# Editing an antibody Fv against a bacterial GYD domain-containing protein

The target is a bacterial GYD domain-containing protein: MPAFITLVNFTDQGARSIKDSPERFEAYKALAEGLGVTVKSVHWTQGPYDLVLITEGPEEGAMLSALKMAQLGNVRTQTMRGYSASEMRGFVKKLG

Starting Fv, numbered sequentially along each chain: VH: QVQLVQSGAEVKKPGASVKVSCKASGYTFTDYVIHWVRQAPGQGLEWMGYINPEDGDTKYHQNFKDRVTMTRDTSISTAYMELSRLRSDDTAVYYCARNIGKSPRFGFFDYWGQGTTVTVSS VL: DIVMSQSPSSLSASVGDRVTITCKSSQSLYDSKFGLNFLAWYQQKPGKSPKLLIYWADIRKSGVPDRFSGSGSGTDFTLTISSLQPEDFATYYCQQAYDGVTFGQGTKLEIK

Predicted complex (target, then binder):
């Protein structure tokens, strides 16, 4: 299963409605799960980012769920495709 | 591999009670809300209420509030719906259904039990 | 309760046809906090439990064939089957989740 690490910043709009953030996450989780994407963890963070997500699922489901939430204008995201230690060992076996 | 398996068919007389079970497997039982929905013969779907297995919190539709009790046993991943003071118009198939995602505010049902037929007749 | 009205109550169609079923709610199902419409579509075959097809009005659940699509917003919603297959003959229900849960009365789709 493809994994994704998503770093999130609130836009001005998202910050002004910060009290809604936990519920907005739950709406996202419901959307993602129906598309085959599992939310492995979520944390609201202090520092350069406001929230971090780790998800697993098909790339199409991950993209569609992200786009649907992006339309609201509450967040900006940076997403990294992640590989488990097991997947990384598989790649290493292919290096000559 | 998410699966909800319900108890078998029941025949009851008016005034009795029925308790239907719904055993969950293939996921963490306490992470998802369980709803109950019934369907009278030849009729549509009627929502009865939900239970949150994590804390036992419930919400019942007004039409059933005085007669329905929803409970769970987390040690065996099982939810229960008990309907008391049965009437002939309670004859229906009773379904348990899992809430997509964790919050009951987003009440869409991604997995359903096979249904339990309850017949109420004199 | 929010009333959900489906149309038509029944229809007959042939394999390969394009089929449209509509659902109208007594109040808007759109919540601007989430930017989403709280509407789902279910398929139910005789003797079987319902199966979720579409949620949030237009999001197809994983594993549902792409011939099924949902559209609409506010109070008016549509389920479309673009090319009817033999396994699609069933009863279809819309369902709101905006305030509690209510279902439409169902639309029976029969083979012609």

All structures and outcomes here come from computational assessment of the interface, not from experiment.

## Step 1: Heavy-chain G101L/R105L, light-chain L36M

Heavy-chain G101L/R105L with light-chain L36M is predicted to diminish binding relative to the starting Fv, our first parent sequence. The CDR-H3 leucines trade polar interactions for nonpolar contact: position 101 loses its backbone hydrogen bond to target E33, and position 105 its salt bridge to target E23. The pose shifts, taking light-chain residue 36 from target K68 to A27 and L31, and heavy-chain Y32 and I100 away from target E33.

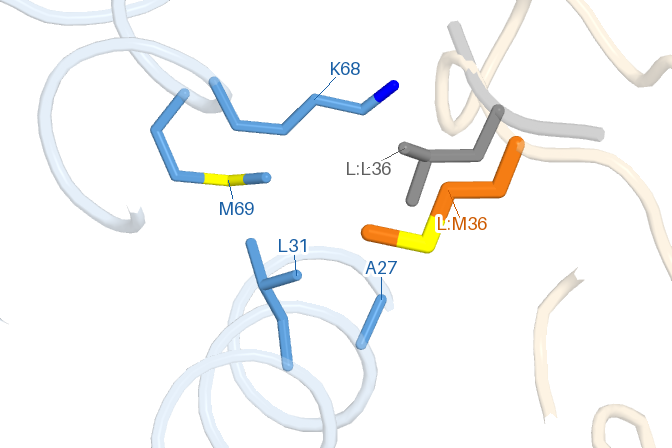
Light-chain L36M near target A27, L31, K68 and M69, with the old side chain gray, the new one orange and target residues blue. In every panel, a dashed line is a polar contact in that particular model; some don't hold up in repeat predictions, and the text doesn't count them.

## Step 2: Light-chain F34L/Y55R

Light-chain F34L/Y55R scores far below the parent sequence. Framework residue Y55 normally lies against a target helix and hydrogen-bonds to the backbone of L31, G34 and L35. Arginine may suit that uncharged patch poorly, but the variant cannot be placed reliably on the target, and neither edit is isolated.

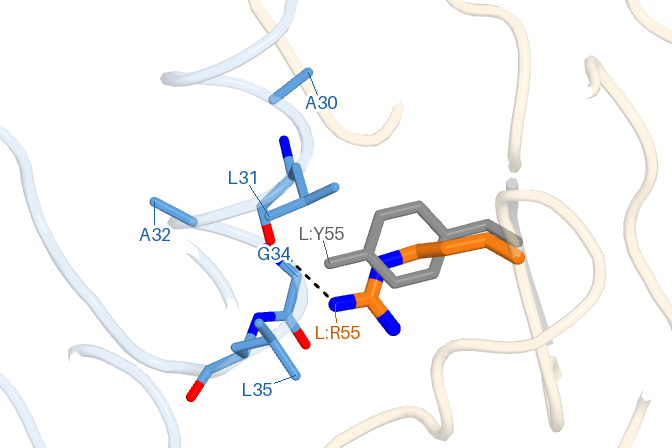
Light-chain Y55R beside target A30, L31, G34 and L35.

## Step 3: Light-chain L36M/S62F

Light-chain L36M/S62F is predicted to boost binding and becomes the parent sequence. In CDR-L2, F62 keeps serine's backbone hydrogen bond with target G34, while its ring reaches beyond target L35 to loop residues G36 and P58. Light-chain M36 touches target K68 just as leucine does. The extra surface covered by phenylalanine is the likelier explanation, though the edits arrive together.

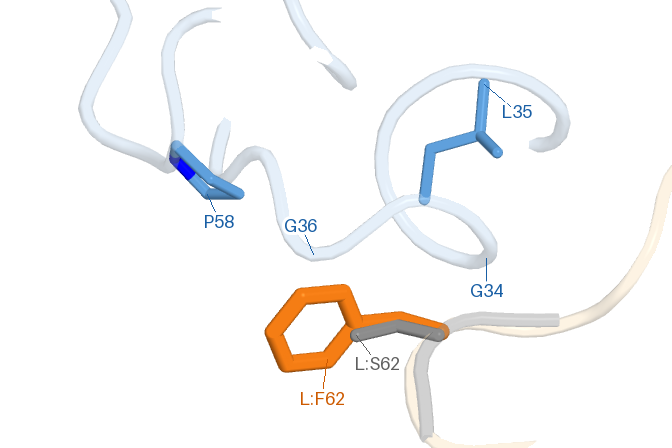
Light-chain S62F with target G34, L35, G36 and P58.

## Step 4: Heavy-chain Y32E/F106M, light-chain F62L

With heavy-chain Y32E/F106M and light-chain F62L, predicted binding is reduced. In CDR-H1, glutamate replaces a hydrogen bond to target E33 with a like charge, and light-chain L62 falls short of target G36 and P58. Either could be costly. Heavy-chain M106 preserves the ring's contacts with target E26, A27 and A30.

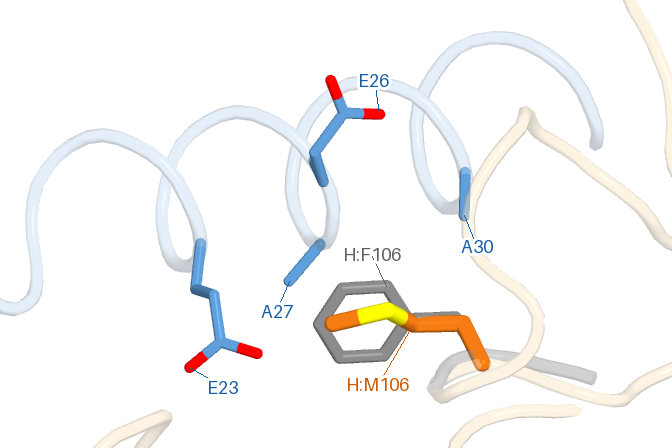
Heavy-chain F106M with target E23, E26, A27 and A30.

## Step 5: Heavy-chain K102S, light-chain G35E/I59T

The variant with heavy-chain K102S and light-chain G35E/I59T is predicted to bind more tightly and is carried forward. Heavy-chain K102 only grazes target E26, whereas serine hydrogen-bonds to target K29 and removes a positive charge from its neighborhood. Heavy-chain G101 also recovers its backbone bond to target E33. Light-chain E35 now rests against target L72, while light-chain T59 keeps target L35 but gives up L31. The gain may be shared among the edits.

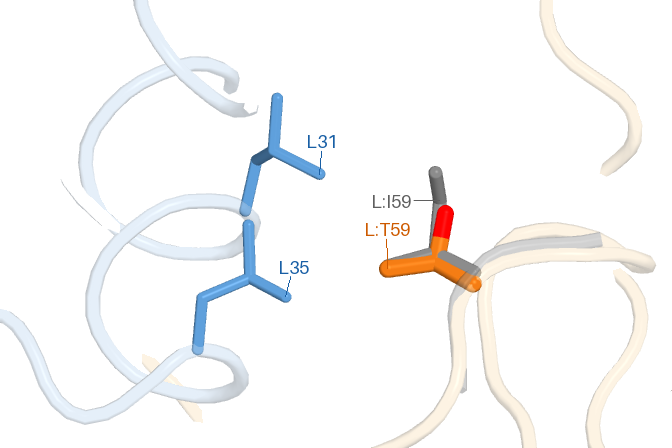
Light-chain I59T next to target L31 and L35.

## Step 6: Heavy-chain S103G/F106L, light-chain F62W

Heavy-chain S103G/F106L with light-chain F62W is predicted to diminish binding sharply. CDR-H3 covers less of the helix: G103 lets go of target E26, and L106 loses target E23 and A27. Light-chain W62 extends to target E60, but light-chain Y55 loses its bond to target L35. The thinner packing, perhaps with added flexibility from glycine, seems to outweigh the new contacts.

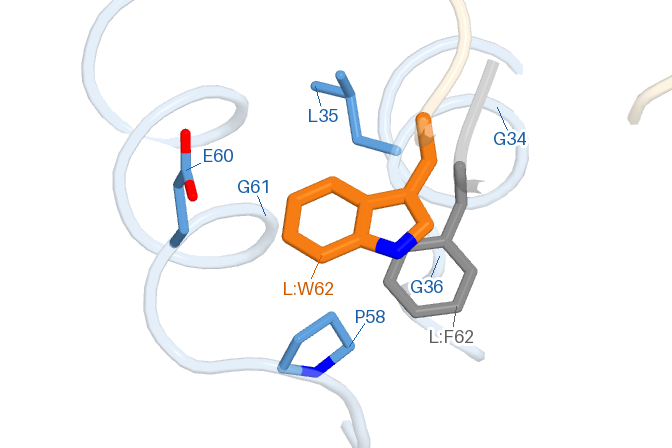
Light-chain F62W among target G34, L35, G36, P58 and E60.

## Step 7: Heavy-chain S102Y/R105Y, light-chain F34E

Combining heavy-chain S102Y/R105Y with light-chain F34E greatly reduces predicted binding. Target E23 loses its salt bridge to heavy-chain R105 and acquires an acidic neighbor in light-chain E34, so attraction probably turns into repulsion. Heavy-chain Y102 still meets target K29, but without serine's hydrogen bond.

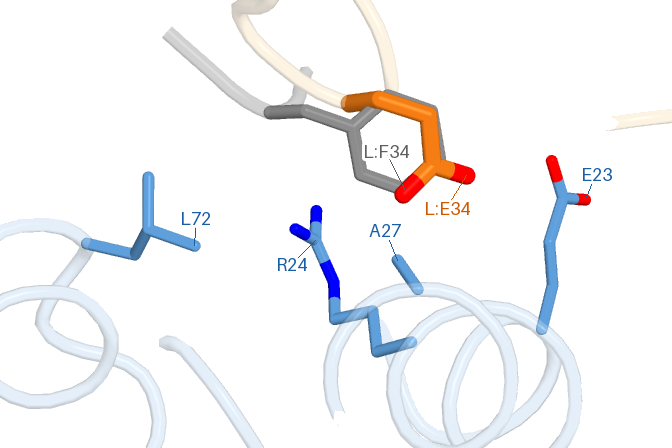
Light-chain F34E with target E23, R24, A27 and L72.

## Step 8: Heavy-chain I100M, light-chain K33E/F34I

Heavy-chain I100M with light-chain K33E/F34I is predicted to bind much more weakly. In CDR-L1, K33 forms salt bridges with target D20 and E23, and glutamate puts a negative charge against that same acidic patch. This reversal is the most plausible cause. The other changes look milder: heavy-chain M100 exchanges target E33 for G34, and light-chain I34 loses target A27.

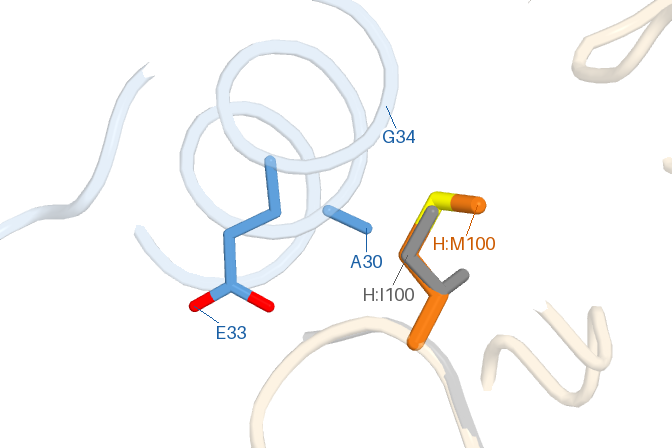
Heavy-chain I100M near target A30, E33 and G34.

## Step 9: Light-chain F34V/F62Y

After light-chain F34V/F62Y, predicted binding is essentially unchanged, and the parent sequence stays. Valine still reaches target E23 and A27, suggesting that a ring is dispensable there. Tyrosine reproduces phenylalanine's contacts with target L35, G36 and P58, with no evident benefit from its hydroxyl.

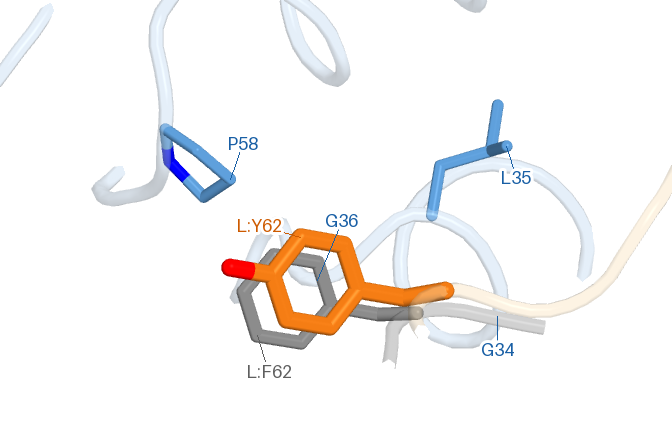
Light-chain F62Y with target G34, L35, G36 and P58.

## Step 10: Heavy-chain G101L, light-chain K33V

Heavy-chain G101L with light-chain K33V scores far below the parent sequence. No trustworthy pose emerges, so we can reason only from the old contacts. Valine cannot replace lysine's salt bridges to target D20 and E23, and leucine may crowd the place where the CDR-H3 backbone bonds to target E33.

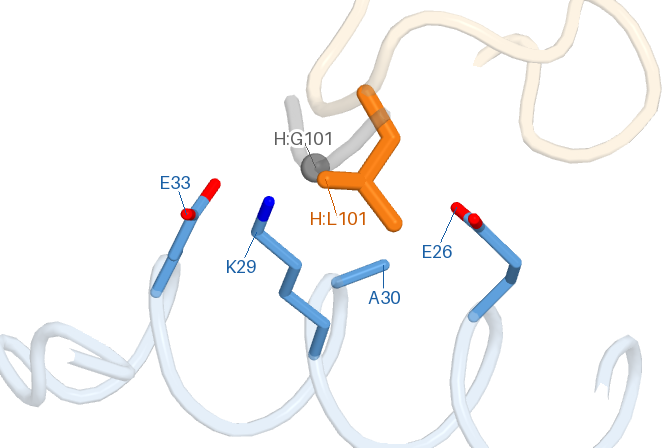
Heavy-chain G101L beside target E26, K29, A30 and E33.

## Step 11: Heavy-chain R105L, light-chain F62S

Heavy-chain R105L with light-chain F62S is predicted to bind more weakly. Leucine stays against target E23 but cannot pair with its charge. Serine retains the backbone bond to target G34 while uncovering G36 and P58. Both losses plausibly contribute.

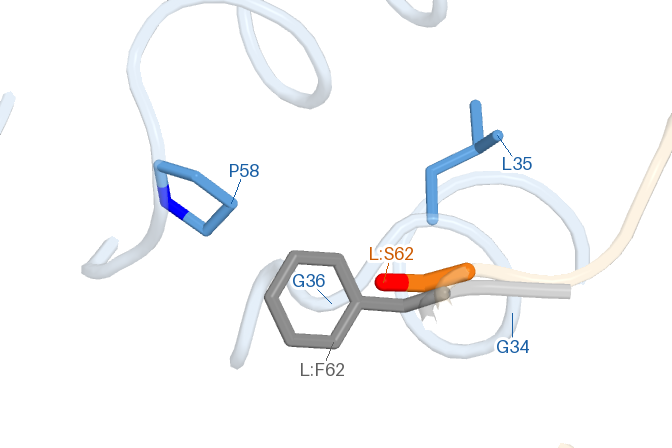
Light-chain F62S with target G34, L35, G36 and P58.

## Step 12: Heavy-chain N99G/S102E, light-chain F62S

Predicted binding is greatly reduced by heavy-chain N99G/S102E with light-chain F62S. Heavy-chain E102 gains a salt bridge to target K29 but sits close to the like-charged target E26, which heavy-chain S103 no longer touches. Light-chain position 62 again loses its ring contacts. Heavy-chain residue 99 has no persistent target contact before or after, so any effect is presumably through loop shape.

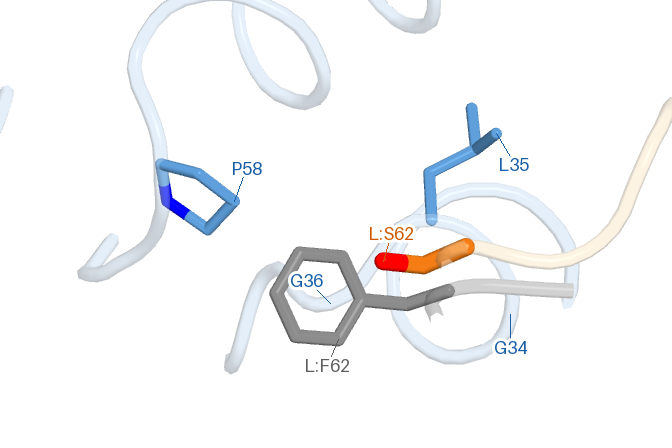
Light-chain F62S beside target G34, L35, G36 and P58.

## Step 13: Heavy-chain Y32V/F106S, light-chain F34T

Heavy-chain Y32V/F106S with light-chain F34T scores about level with the parent sequence, which is retained. Threonine maintains contact with target E23 and A27. Yet heavy-chain V32 loses the hydrogen bond to target E33, and heavy-chain S106 gives up the ring's packing and merely brushes target A30. The contacts do not explain why this costs so little.

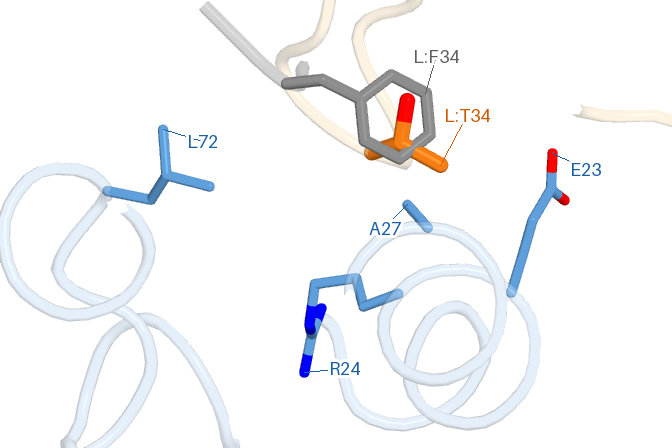
Light-chain F34T with target E23, R24, A27 and L72.

## Step 14: Heavy-chain Y32N, light-chain F34R

Heavy-chain Y32N with light-chain F34R is predicted to diminish binding. Arginine forms a salt bridge to target E23, but light-chain K33 loses its own, so one partner apparently just displaces another. Arginine also lacks the contact with target A27. Heavy-chain N32 drops the hydrogen bond to target E33, although step 13 suggests that loss can be tolerated.

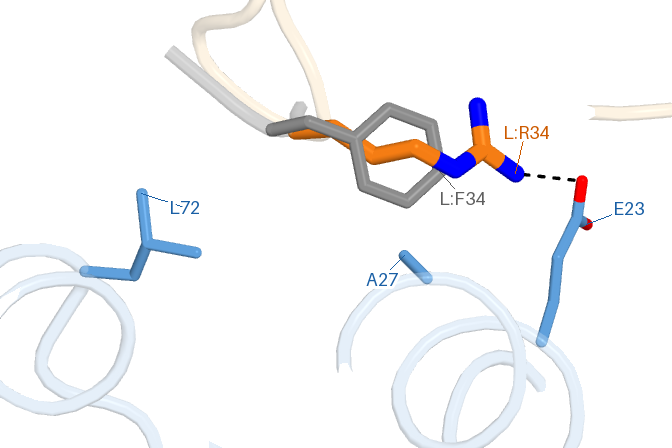
Light-chain F34R near target E23, A27 and L72.

## Step 15: Heavy-chain G101A/S102K, light-chain F62S

With heavy-chain G101A/S102K and light-chain F62S, the Fv is predicted to bind far more weakly. The reversions to lysine and serine remove the hydrogen bond to target K29 and the cover over target G36 and P58. Heavy-chain A101 touches target A30 but loses the backbone bond to target E33, as leucine does in step 1. Even a methyl group may hold the loop off the helix.

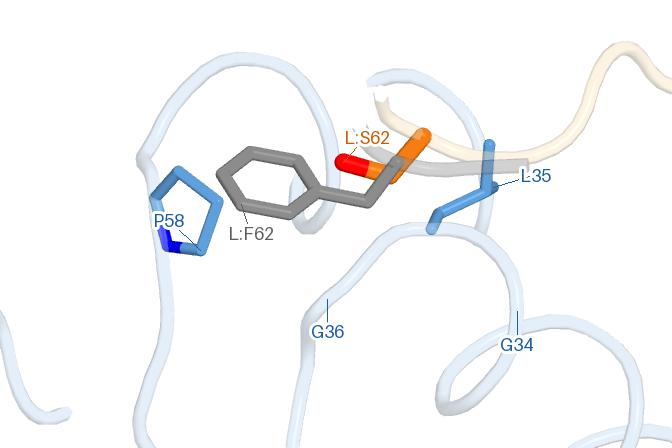
Light-chain F62S near target G34, L35, G36 and P58.

## Step 16: Heavy-chain I100L/D110A

Heavy-chain I100L/D110A improves predicted binding and is kept. Leucine holds on to target A30 and E33 and adds G34. Alanine makes no lasting contact itself, but it removes a carboxylate close to target E33, which now forms a salt bridge with heavy-chain R98. Relieved repulsion and better packing could both contribute.

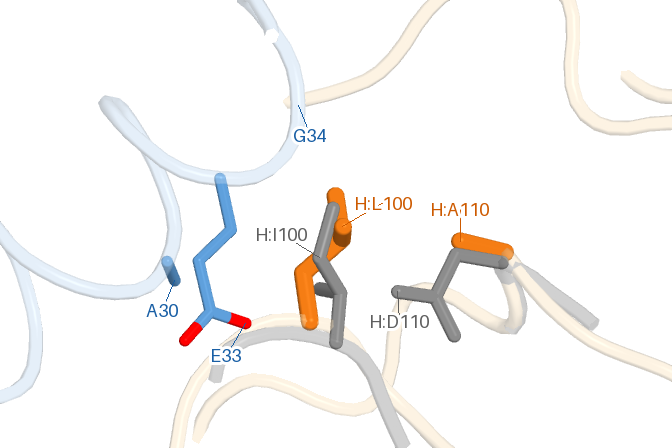
Heavy-chain I100L/D110A with target A30, E33 and G34.

## The final design and what the target favors

The best design carries heavy-chain I100L/K102S/D110A and light-chain G35E/L36M/I59T/S62F, from steps 3, 5 and 16. It scores far above the starting Fv, and its interface is confidently predicted.

Final sequence: VH: QVQLVQSGAEVKKPGASVKVSCKASGYTFTDYVIHWVRQAPGQGLEWMGYINPEDGDTKYHQNFKDRVTMTRDTSISTAYMELSRLRSDDTAVYYCARNLGSSPRFGFFAYWGQGTTVTVSS VL: DIVMSQSPSSLSASVGDRVTITCKSSQSLYDSKFEMNFLAWYQQKPGKSPKLLIYWADTRKFGVPDRFSGSGSGTDFTLTISSLQPEDFATYYCQQAYDGVTFGQGTKLEIK

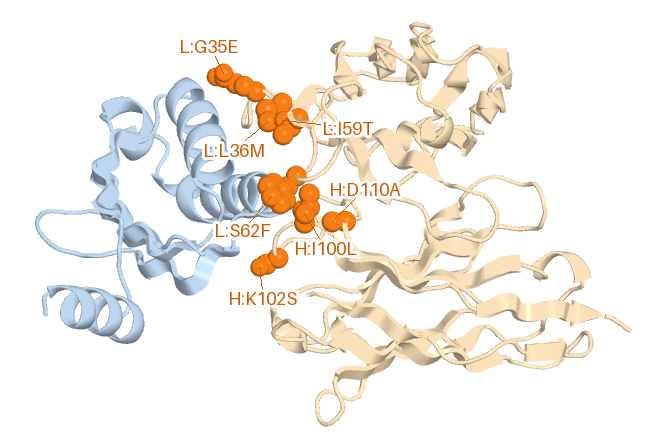
The final complex, with the target pale blue, the Fv pale orange and side chains that differ from the start as orange spheres.

Every step combines edits, so preferences at single positions are inferences. The predictions favor positive charge facing the target's acids: light-chain K33 at target D20 and E23, heavy-chain R105 at target E23, and heavy-chain R98 at target E33. Along the same helix they favor heavy-chain leucine at 100, glycine at 101, a small hydrogen-bonding serine at 102 and uncharged alanine at 110.

At the helix end they favor phenylalanine or tyrosine at light-chain 62, covering target L35, G36 and P58, and retaining light-chain Y55 against the target backbone. Light-chain 34 can accept valine or threonine, and the rings at heavy-chain 32 and 106 are dispensable in at least one combination.

The predictions argue against acidic side chains near target D20, E23, E26 or E33, against trading salt bridges for nonpolar contact, and against enlarging heavy-chain G101.